Nanobody variants against PTS sugar transporter subunit IIA

The target was subunit IIA of a PTS sugar transporter from Pseudomonadota, and the binder was a 123-residue nanobody. Every structure and outcome here reflects a computational model's view of the interface, and none was measured in a laboratory.

Target sequence: MRLLDYLDPALIELHLPGTTKREILANLVSLLVAQGTVPSRADLLDSLLEREGLGSTGIGHGVAIPHGRCAVLEQPAIVFARSDAEVDFDSIDGLPTRIFFLLVAPDNGGNEHLHLLAKVARLMRDAATRAKLLDCERPEQVLELFGTQDPA

Starting nanobody: QVQLQESGGGLVQAGGSLRLSCAASGRTFSLYVIGWFRQAPGKEREFVTAINHYGDTTNYADSVKGRFTISRDNAKNTAYLQMNSLKPEDTAVYYCAGGYGRIRRDEKLYKYWGQGTQVTVSS

The two are predicted to dock like this:
């Protein structure tokens, strides 16, 4: 599986609004709603907030990977977003977050979402990749980056 | 954002072959999955085949499987449809389409479309 199989420019937001964890999660879910990927915001947002309450998905180095399940999905969905502001996401390293990957999986998704989560986490360990994501000006550049960093 | 243009259509006798090309301009071609659709007179447009970003995953409609081959050359920003053993039933306008994500059969999931090229198969 490859990240390009799950990425769409319509689910990439390079100027994500919000200053709090709740606002960020709500705005990430709203992209999925606007594209028709999920029917409404409330159930998924509640699930994400509940998950965050058990422990932050801020993995450090300015990156968070909020994730949850959504029964209506047939396959995982990914939202990529970047905030112009530094957001307090209660990250494990105590530093603010600007890069967000929302990963939503079907309830019966098996290992597919775990493989995607691991792949995103691995790619975010690379400082050059994070720097390039911060420099992107168009959603297509995010796709280009992942096309080169996650080849066939 | 991407512009697609088909070429290679024409008139051919049944049993013959044609190769269609879909040339992309302006943007990074490797970001798109490519599909071919066709529309015969008086019929709805139907899925023919599709190929993923890397060219390693394809899907074919049952009616063309074994006779048609889709390929792509990302260095040349071009996708190809090799059509062999053509039948009069293959007569249609053939459209190249571009989209994101996984290859799909549903034409509504492709955002960019060429103008189409006519293929006519005489008996």
């Amino acid at each position: 599986m490859r990240l390009l199989d799950y990425l769409d420019p319509a689910l990439i937001e390079l100027h994500l609004p919000g200053t709090t964890k709740r606002e960020i999660l709500a705005n990430l879910v709203s992209l999925l709603v606007a594209q028709g990927t999920v029917p409404s915001r409330a159930d998924l947002l509640d699930s994400l907030l509940e998950r965050e309450g058990l422990g932050s998905t801020g993995i450090g180095h300015g990156v968070a990977i909020p994730h949850g399940r959504c029964a209506v999905l047939e396959q995982p969905a990914i939202v990529f977003a970047r905030s112009d502001a530094e957001v307090d996401f209660d990250s494990i390293d105590g530093l603010p977050t600007r890069i967000f990957f929302l990963l939503v999986a079907p309830d019966n998704g098996g290992n597919e979402h775990l493989h995607l989560l691991a792949k995103v986490a691995r790619l975010m360990r690379d400082a050059a990749t994070r720097a390039k994501l911060l420099d992107c000006e168009r959603p297509e550049q995010v796709l280009e980056l992942f096309g080169t960093q996650d080849p066939a | 954002q991407v512009q697609l243009q088909e070429s290679g259509g024409g008139l051919v006798q049944a049993g013959g072959s044609l190769r269609l090309s879909c040339a992309a301009s302006g943007r990074t071609f490797s970001l798109y999955v490519i599909g071919w659709f066709r529309q015969a007179p008086g019929k709805e447009r139907e899925f023919v085949t599709a190929i993923n970003h890397y060219g390693d995953t394809t899907n074919y409609a049952d009616s063309v499987k074994g006779r048609f081959t889709i390929s792509r050359d990302n260095a040349k920003n071009t996708a190809y449809l090799q059509m062999n053993s053509l039948k009069p039933e293959d007569t249609a306008v053939y459209y190249c389409a571009g989209g994101y994500g996984r290859i799909r059969r549903d034409e509504k999931l492709y955002k960019y479309w060429g103008q189409g090229t006519q293929v006519t198969v005489s008996s």

The site joined the target's N-terminal stretch, Arg2 to Pro9, with the helical residues Leu143 and Glu144 and the loop residue Gln75. The nanobody reached it with all three CDRs. Numbering runs sequentially along each chain rather than by an antibody scheme. Every mutation was made in the nanobody, on the best design so far, called the current lead.

Round 1. With aspartate in place of Ser30, the nanobody was predicted to be a much weaker binder than the starting design. This CDR1 serine had only grazed the target's Leu4, and the variant could not be placed reliably. So slight a contact did not explain the loss.

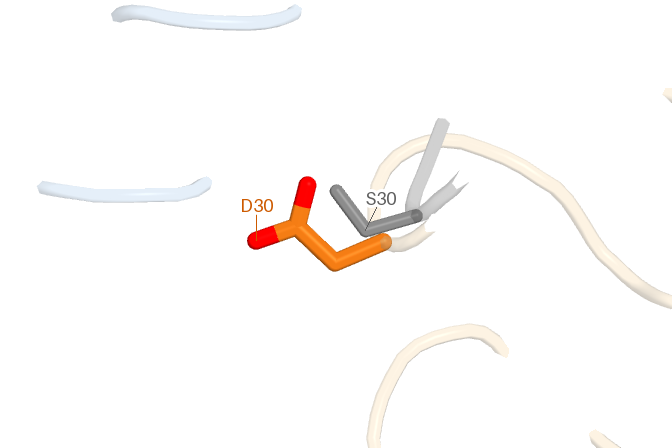
Aspartate in place of Ser30, with the old side chain gray and the new one orange; target residues, blue in these close-ups, are too distant to be drawn here. Here and below, any dashes link polar atoms that lie close in one sampled model; some don't hold up in repeat predictions, and the text doesn't count them.

Round 2. The binder bearing leucine in place of Gly101 was predicted to engage the target far less tightly than the current lead. The CDR3 glycine had lightly brushed the target's Leu4, Asp5 and Leu7, and leucine left no dependable binding geometry. A branched, nonpolar side chain may have suited this partly polar stretch poorly.

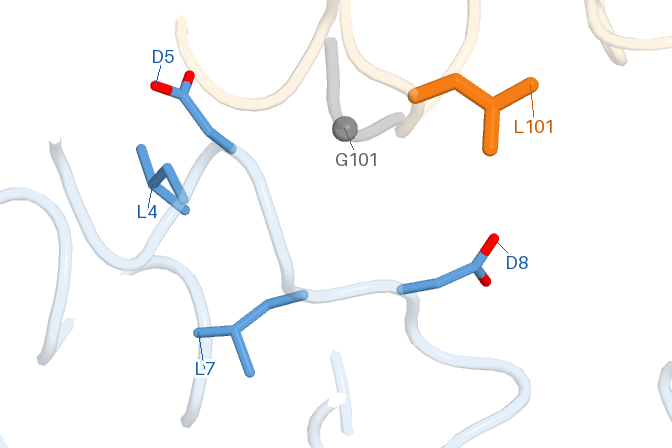
Leucine in place of Gly101, laid onto the earlier pose, with target Leu4, Asp5, Leu7 and Asp8.

Round 3. With aspartate in place of Gly101, the modelled complex formed far less readily. Glycine's light contacts gave way to an uncertain placement. The new carboxylate would have sat near the target's Asp5 and Asp8, making repulsion a plausible cause.

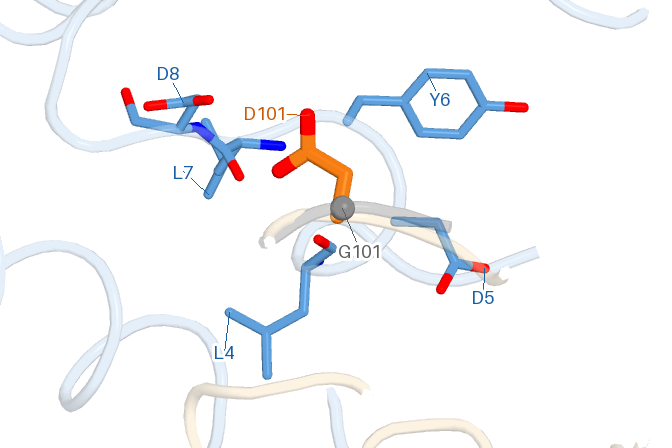
Aspartate in place of Gly101, laid onto the earlier pose, with target Leu4 through Asp8.

Round 4. Tyrosine in place of Leu31 gave a much weaker predicted binder. The CDR1 leucine had rested against the target's Leu143 and Glu144, whereas the variant found no convincing fit. The larger, rigid ring probably could not lie against the helix as leucine had.

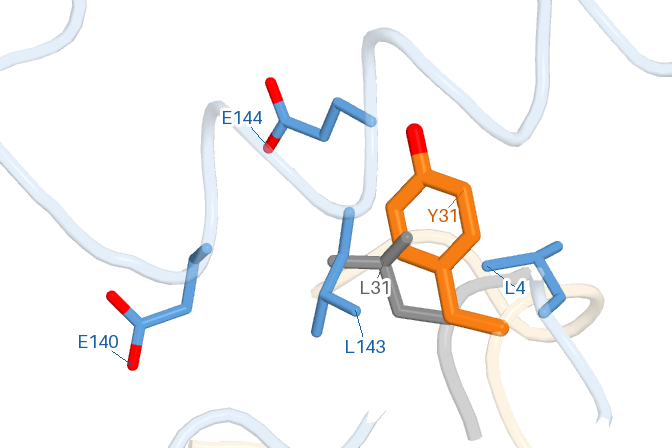
Tyrosine in place of Leu31, with target Leu4, Glu140, Leu143 and Glu144.

Round 5. The binder bearing isoleucine in place of Tyr54 was expected to engage the target less tightly than the current lead. The CDR2 tyrosine had lain against the target's Arg2, and the variant's position was unresolved. An aromatic face can pair favorably with arginine, which an aliphatic side chain may have been unable to match.

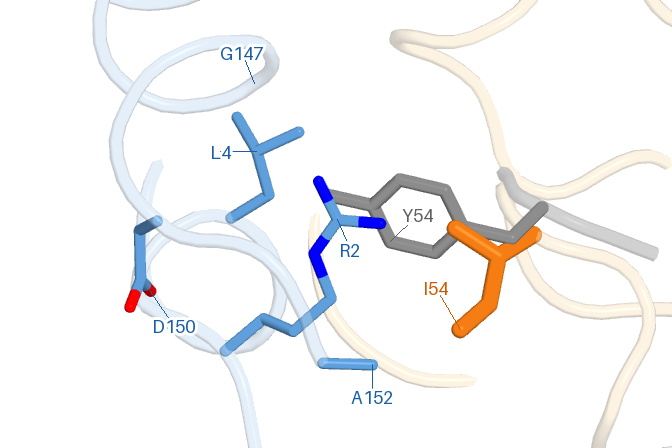
Isoleucine in place of Tyr54, with target Arg2, Leu4, Gly147 and Asp150.

Round 6. With glutamine in place of Gly101, the modelled complex formed more readily. Where glycine had hardly reached the target, glutamine lay along Asp5, Tyr6, Leu7 and Asp8 and hydrogen-bonded to the Tyr6 backbone. The nanobody's Lys111 also gained a salt bridge with target Asp8. A flexible, neutral side chain with a polar tip apparently suited this stretch as leucine and aspartate had not. The variant became the current lead.

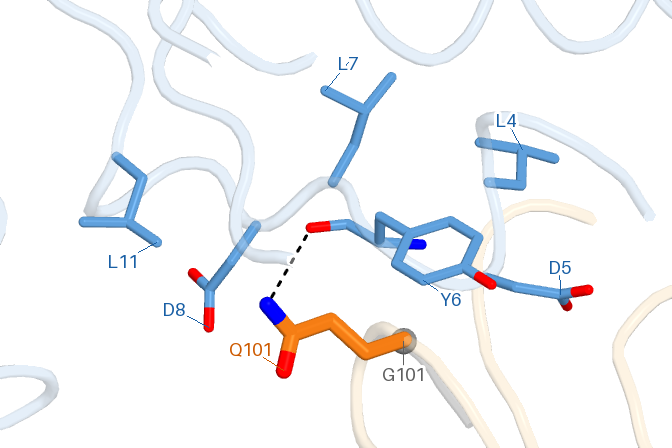
Glutamine in place of Gly101, with target Leu4 through Asp8 and Leu11.

Round 7. Serine in place of Thr57 gave a predicted binder about as effective as the current lead. Neither residue made a lasting target contact from this CDR2 position, so losing a methyl group seemed to matter little. Threonine was kept.

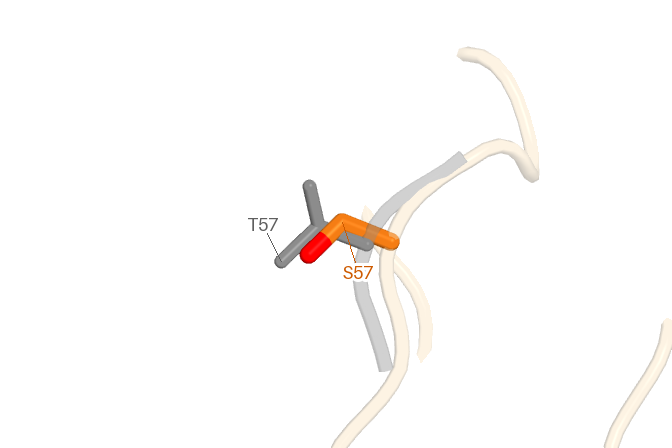
Serine in place of Thr57, with no target residue close enough to be drawn.

Round 8. The binder bearing isoleucine in place of Gln101 was predicted to engage the target far less tightly than the current lead. Glutamine had covered target Asp5 through Asp8, but the variant had no settled orientation. Isoleucine could not supply the hydrogen bond to the Tyr6 backbone, and its branching may have hindered the fit.

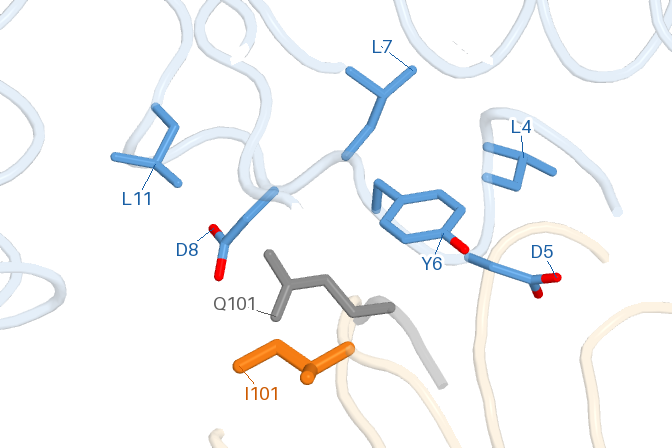
Isoleucine in place of Gln101, laid onto the earlier pose, with target Leu4 through Asp8 and Leu11.

Round 9. With aspartate in place of Tyr54, the modelled complex formed far less readily. The ring's contact with target Arg2 was removed, and no reliable arrangement emerged. Although aspartate could in principle pair with arginine, opposite charge was apparently no substitute for the aromatic surface.

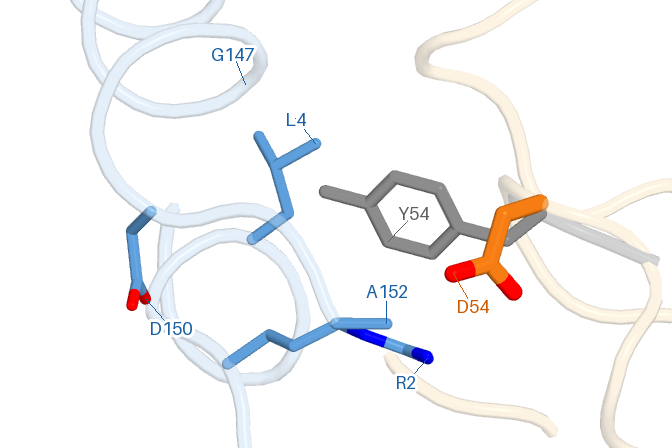
Aspartate in place of Tyr54, laid onto the earlier pose, with target Arg2, Leu4, Gly147 and Asp150.

Round 10. Arginine in place of Gly99 gave a stronger predicted binder than the current lead. Neither residue held a steady target contact from this CDR3 position, but contacts shifted elsewhere. The nanobody's Leu31 reached target Glu140, and its Tyr54 added contact with target Leu4 and a hydrogen bond to the Gly147 backbone. The salt bridge from nanobody Lys111 to target Asp8 was lost. The benefit was presumably indirect, perhaps through a change in loop shape. This variant, which retained Gln101, became the current lead.

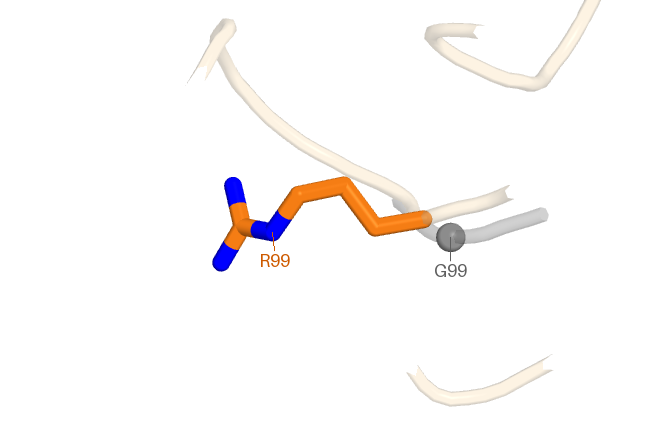
Arginine in place of Gly99, with no target residue close enough to be drawn.

Round 11. The binder bearing glutamate in place of Tyr54 was expected to engage the target far less tightly than the current lead. Tyrosine now spanned the target's Arg2, Leu4 and Gly147 backbone, while the variant could not be positioned with confidence. An acid with longer reach than aspartate still did not appear to replace the ring.

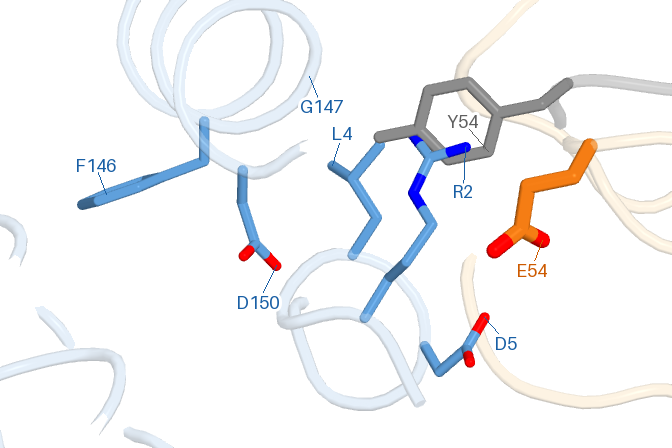
Glutamate in place of Tyr54, with target Arg2, Leu4, Gly147 and Asp150.

Round 12. With lysine in place of Tyr54, the modelled complex formed far less readily. Tyrosine's contacts gave way to an ill-defined interface. Lysine might have been repelled by target Arg2, but since both acids had also fared badly, the missing tyrosine was the likelier common cause.

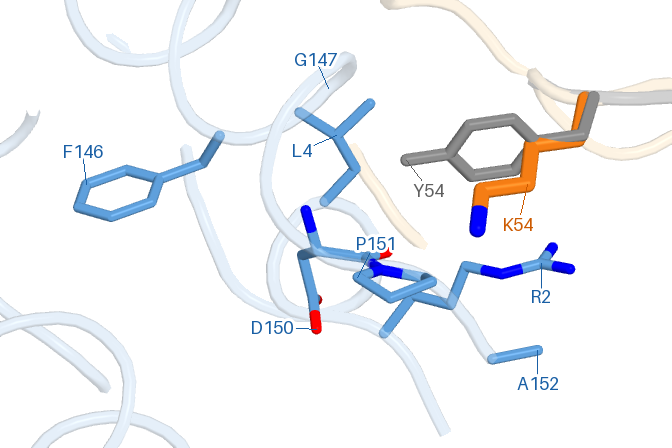
Lysine in place of Tyr54, laid onto the earlier pose, with target Arg2, Leu4, Gly147 and Asp150.

Round 13. Glutamine in place of Tyr54 gave a much weaker predicted binder, with no trustworthy binding mode. Its neutral amide could have donated a hydrogen bond to the target's Gly147 backbone, but it lacked a broad ring to cover Arg2 and Leu4. Hydrogen-bonding ability alone seemed insufficient.

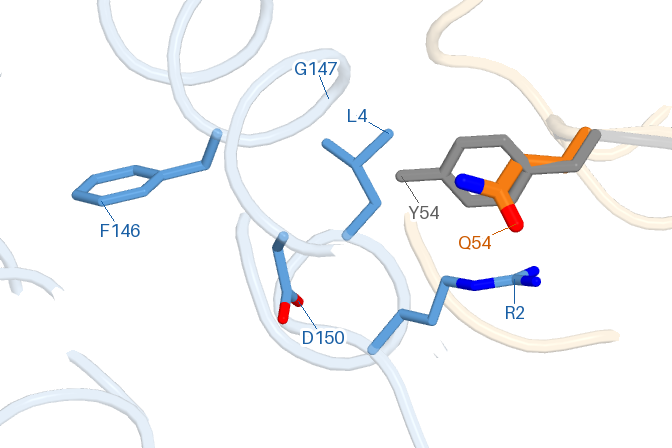
Glutamine in place of Tyr54, laid onto the earlier pose, with target Arg2, Leu4, Phe146 and Gly147.

Round 14. The binder bearing tyrosine in place of Leu31, now alongside Arg99 and Gln101, was predicted to engage the target far less tightly than the current lead. Leucine had nestled among target Leu4, Glu140, Leu143 and Glu144, and tyrosine again left the placement unclear. The same result in both backgrounds suggested a poor match between the ring and this spot.

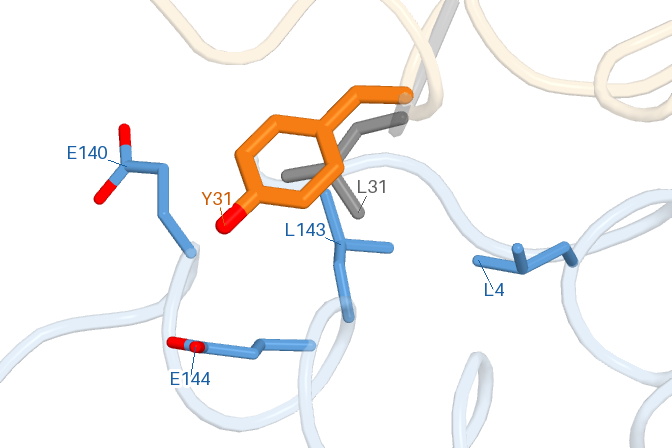
Tyrosine in place of Leu31, with target Leu4, Glu140, Leu143 and Glu144.

Round 15. With valine in place of His53, the modelled complex formed far less readily. Both residues touched target Leu4 from CDR2, and the nanobody's Gln101 picked up contact with Leu7. However, nanobody Leu31 lost target Glu140, and Tyr54 lost its hydrogen bond to the Gly147 backbone. Histidine may therefore have helped to position other interface residues.

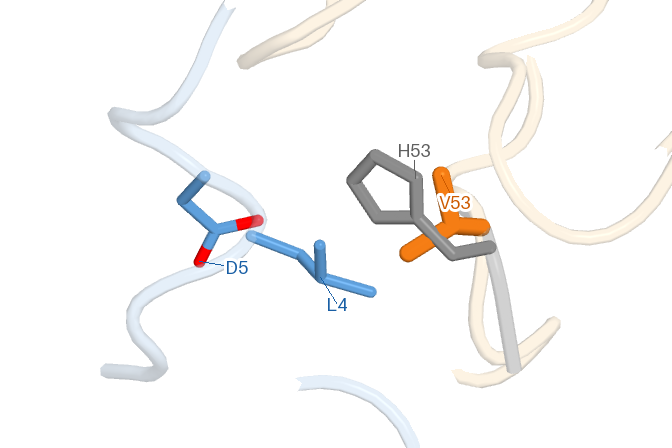
Valine in place of His53, with target Leu4 and Asp5.

Round 16. Serine in place of Tyr54 gave a weaker predicted binder than the current lead. It only skimmed target Arg2 and kept neither the Leu4 contact nor the Gly147 hydrogen bond, probably because it was too short. The contacts did not explain why it cost less than the charged residues or glutamine.

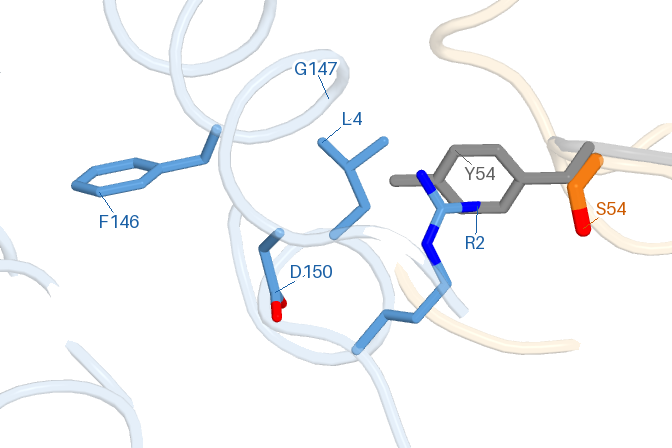
Serine in place of Tyr54, with target Arg2, Leu4, Phe146 and Gly147.

Round 17. The binder bearing histidine in place of Gln101 was expected to engage the target far less tightly than the current lead. Glutamine had lain against target Asp5, Tyr6 and Asp8 and bonded to the Tyr6 backbone, whereas histidine yielded no credible docking. Although polar, its rigid ring may have been unable to follow the same path.

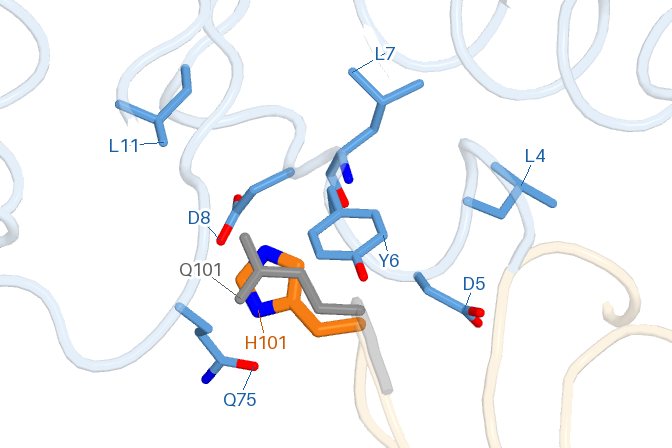
Histidine in place of Gln101, laid onto the earlier pose, with target Leu4 through Asp8, Leu11 and Gln75.

The best design came from round 10 and carried arginine in place of Gly99 and glutamine in place of Gly101. It had a confidently modelled interface and was predicted to bind far better than the starting nanobody.

Final nanobody: QVQLQESGGGLVQAGGSLRLSCAASGRTFSLYVIGWFRQAPGKEREFVTAINHYGDTTNYADSVKGRFTISRDNAKNTAYLQMNSLKPEDTAVYYCAGRYQRIRRDEKLYKYWGQGTQVTVSS

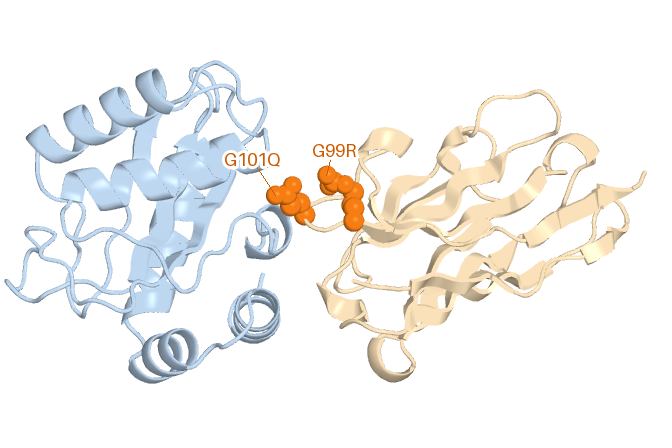
The whole final complex, with the target pale blue, the nanobody pale orange, and the changed side chains Arg99 and Gln101 as orange spheres.

Several contacts in the final model went untested by mutation. The nanobody's Asp56 formed a salt bridge with target Arg2, Thr28 met Glu144, and Tyr100 covered Asp8, Pro9 and Leu143. Its Arg102 hydrogen-bonded to target Tyr6 and Gln75 and paired with Glu112, while its Arg104 also bonded to Gln75. Nanobody Arg27 sat near target Arg138, a possible source of repulsion.

For this target, the predictions favored leucine at nanobody position 31 against the helix, histidine at 53 beside Leu4, and tyrosine at 54 to span Arg2, Leu4 and the Gly147 backbone. In CDR3 they favored a flexible, neutral glutamine at 101 to reach the Tyr6 backbone, and arginine at 99, apparently for indirect support. Position 57 tolerated serine or threonine. They argued against aspartate at 30, tyrosine at 31, valine at 53, every non-aromatic replacement tried at 54, and branched aliphatic, acidic or ring-bearing side chains like those tried at 101.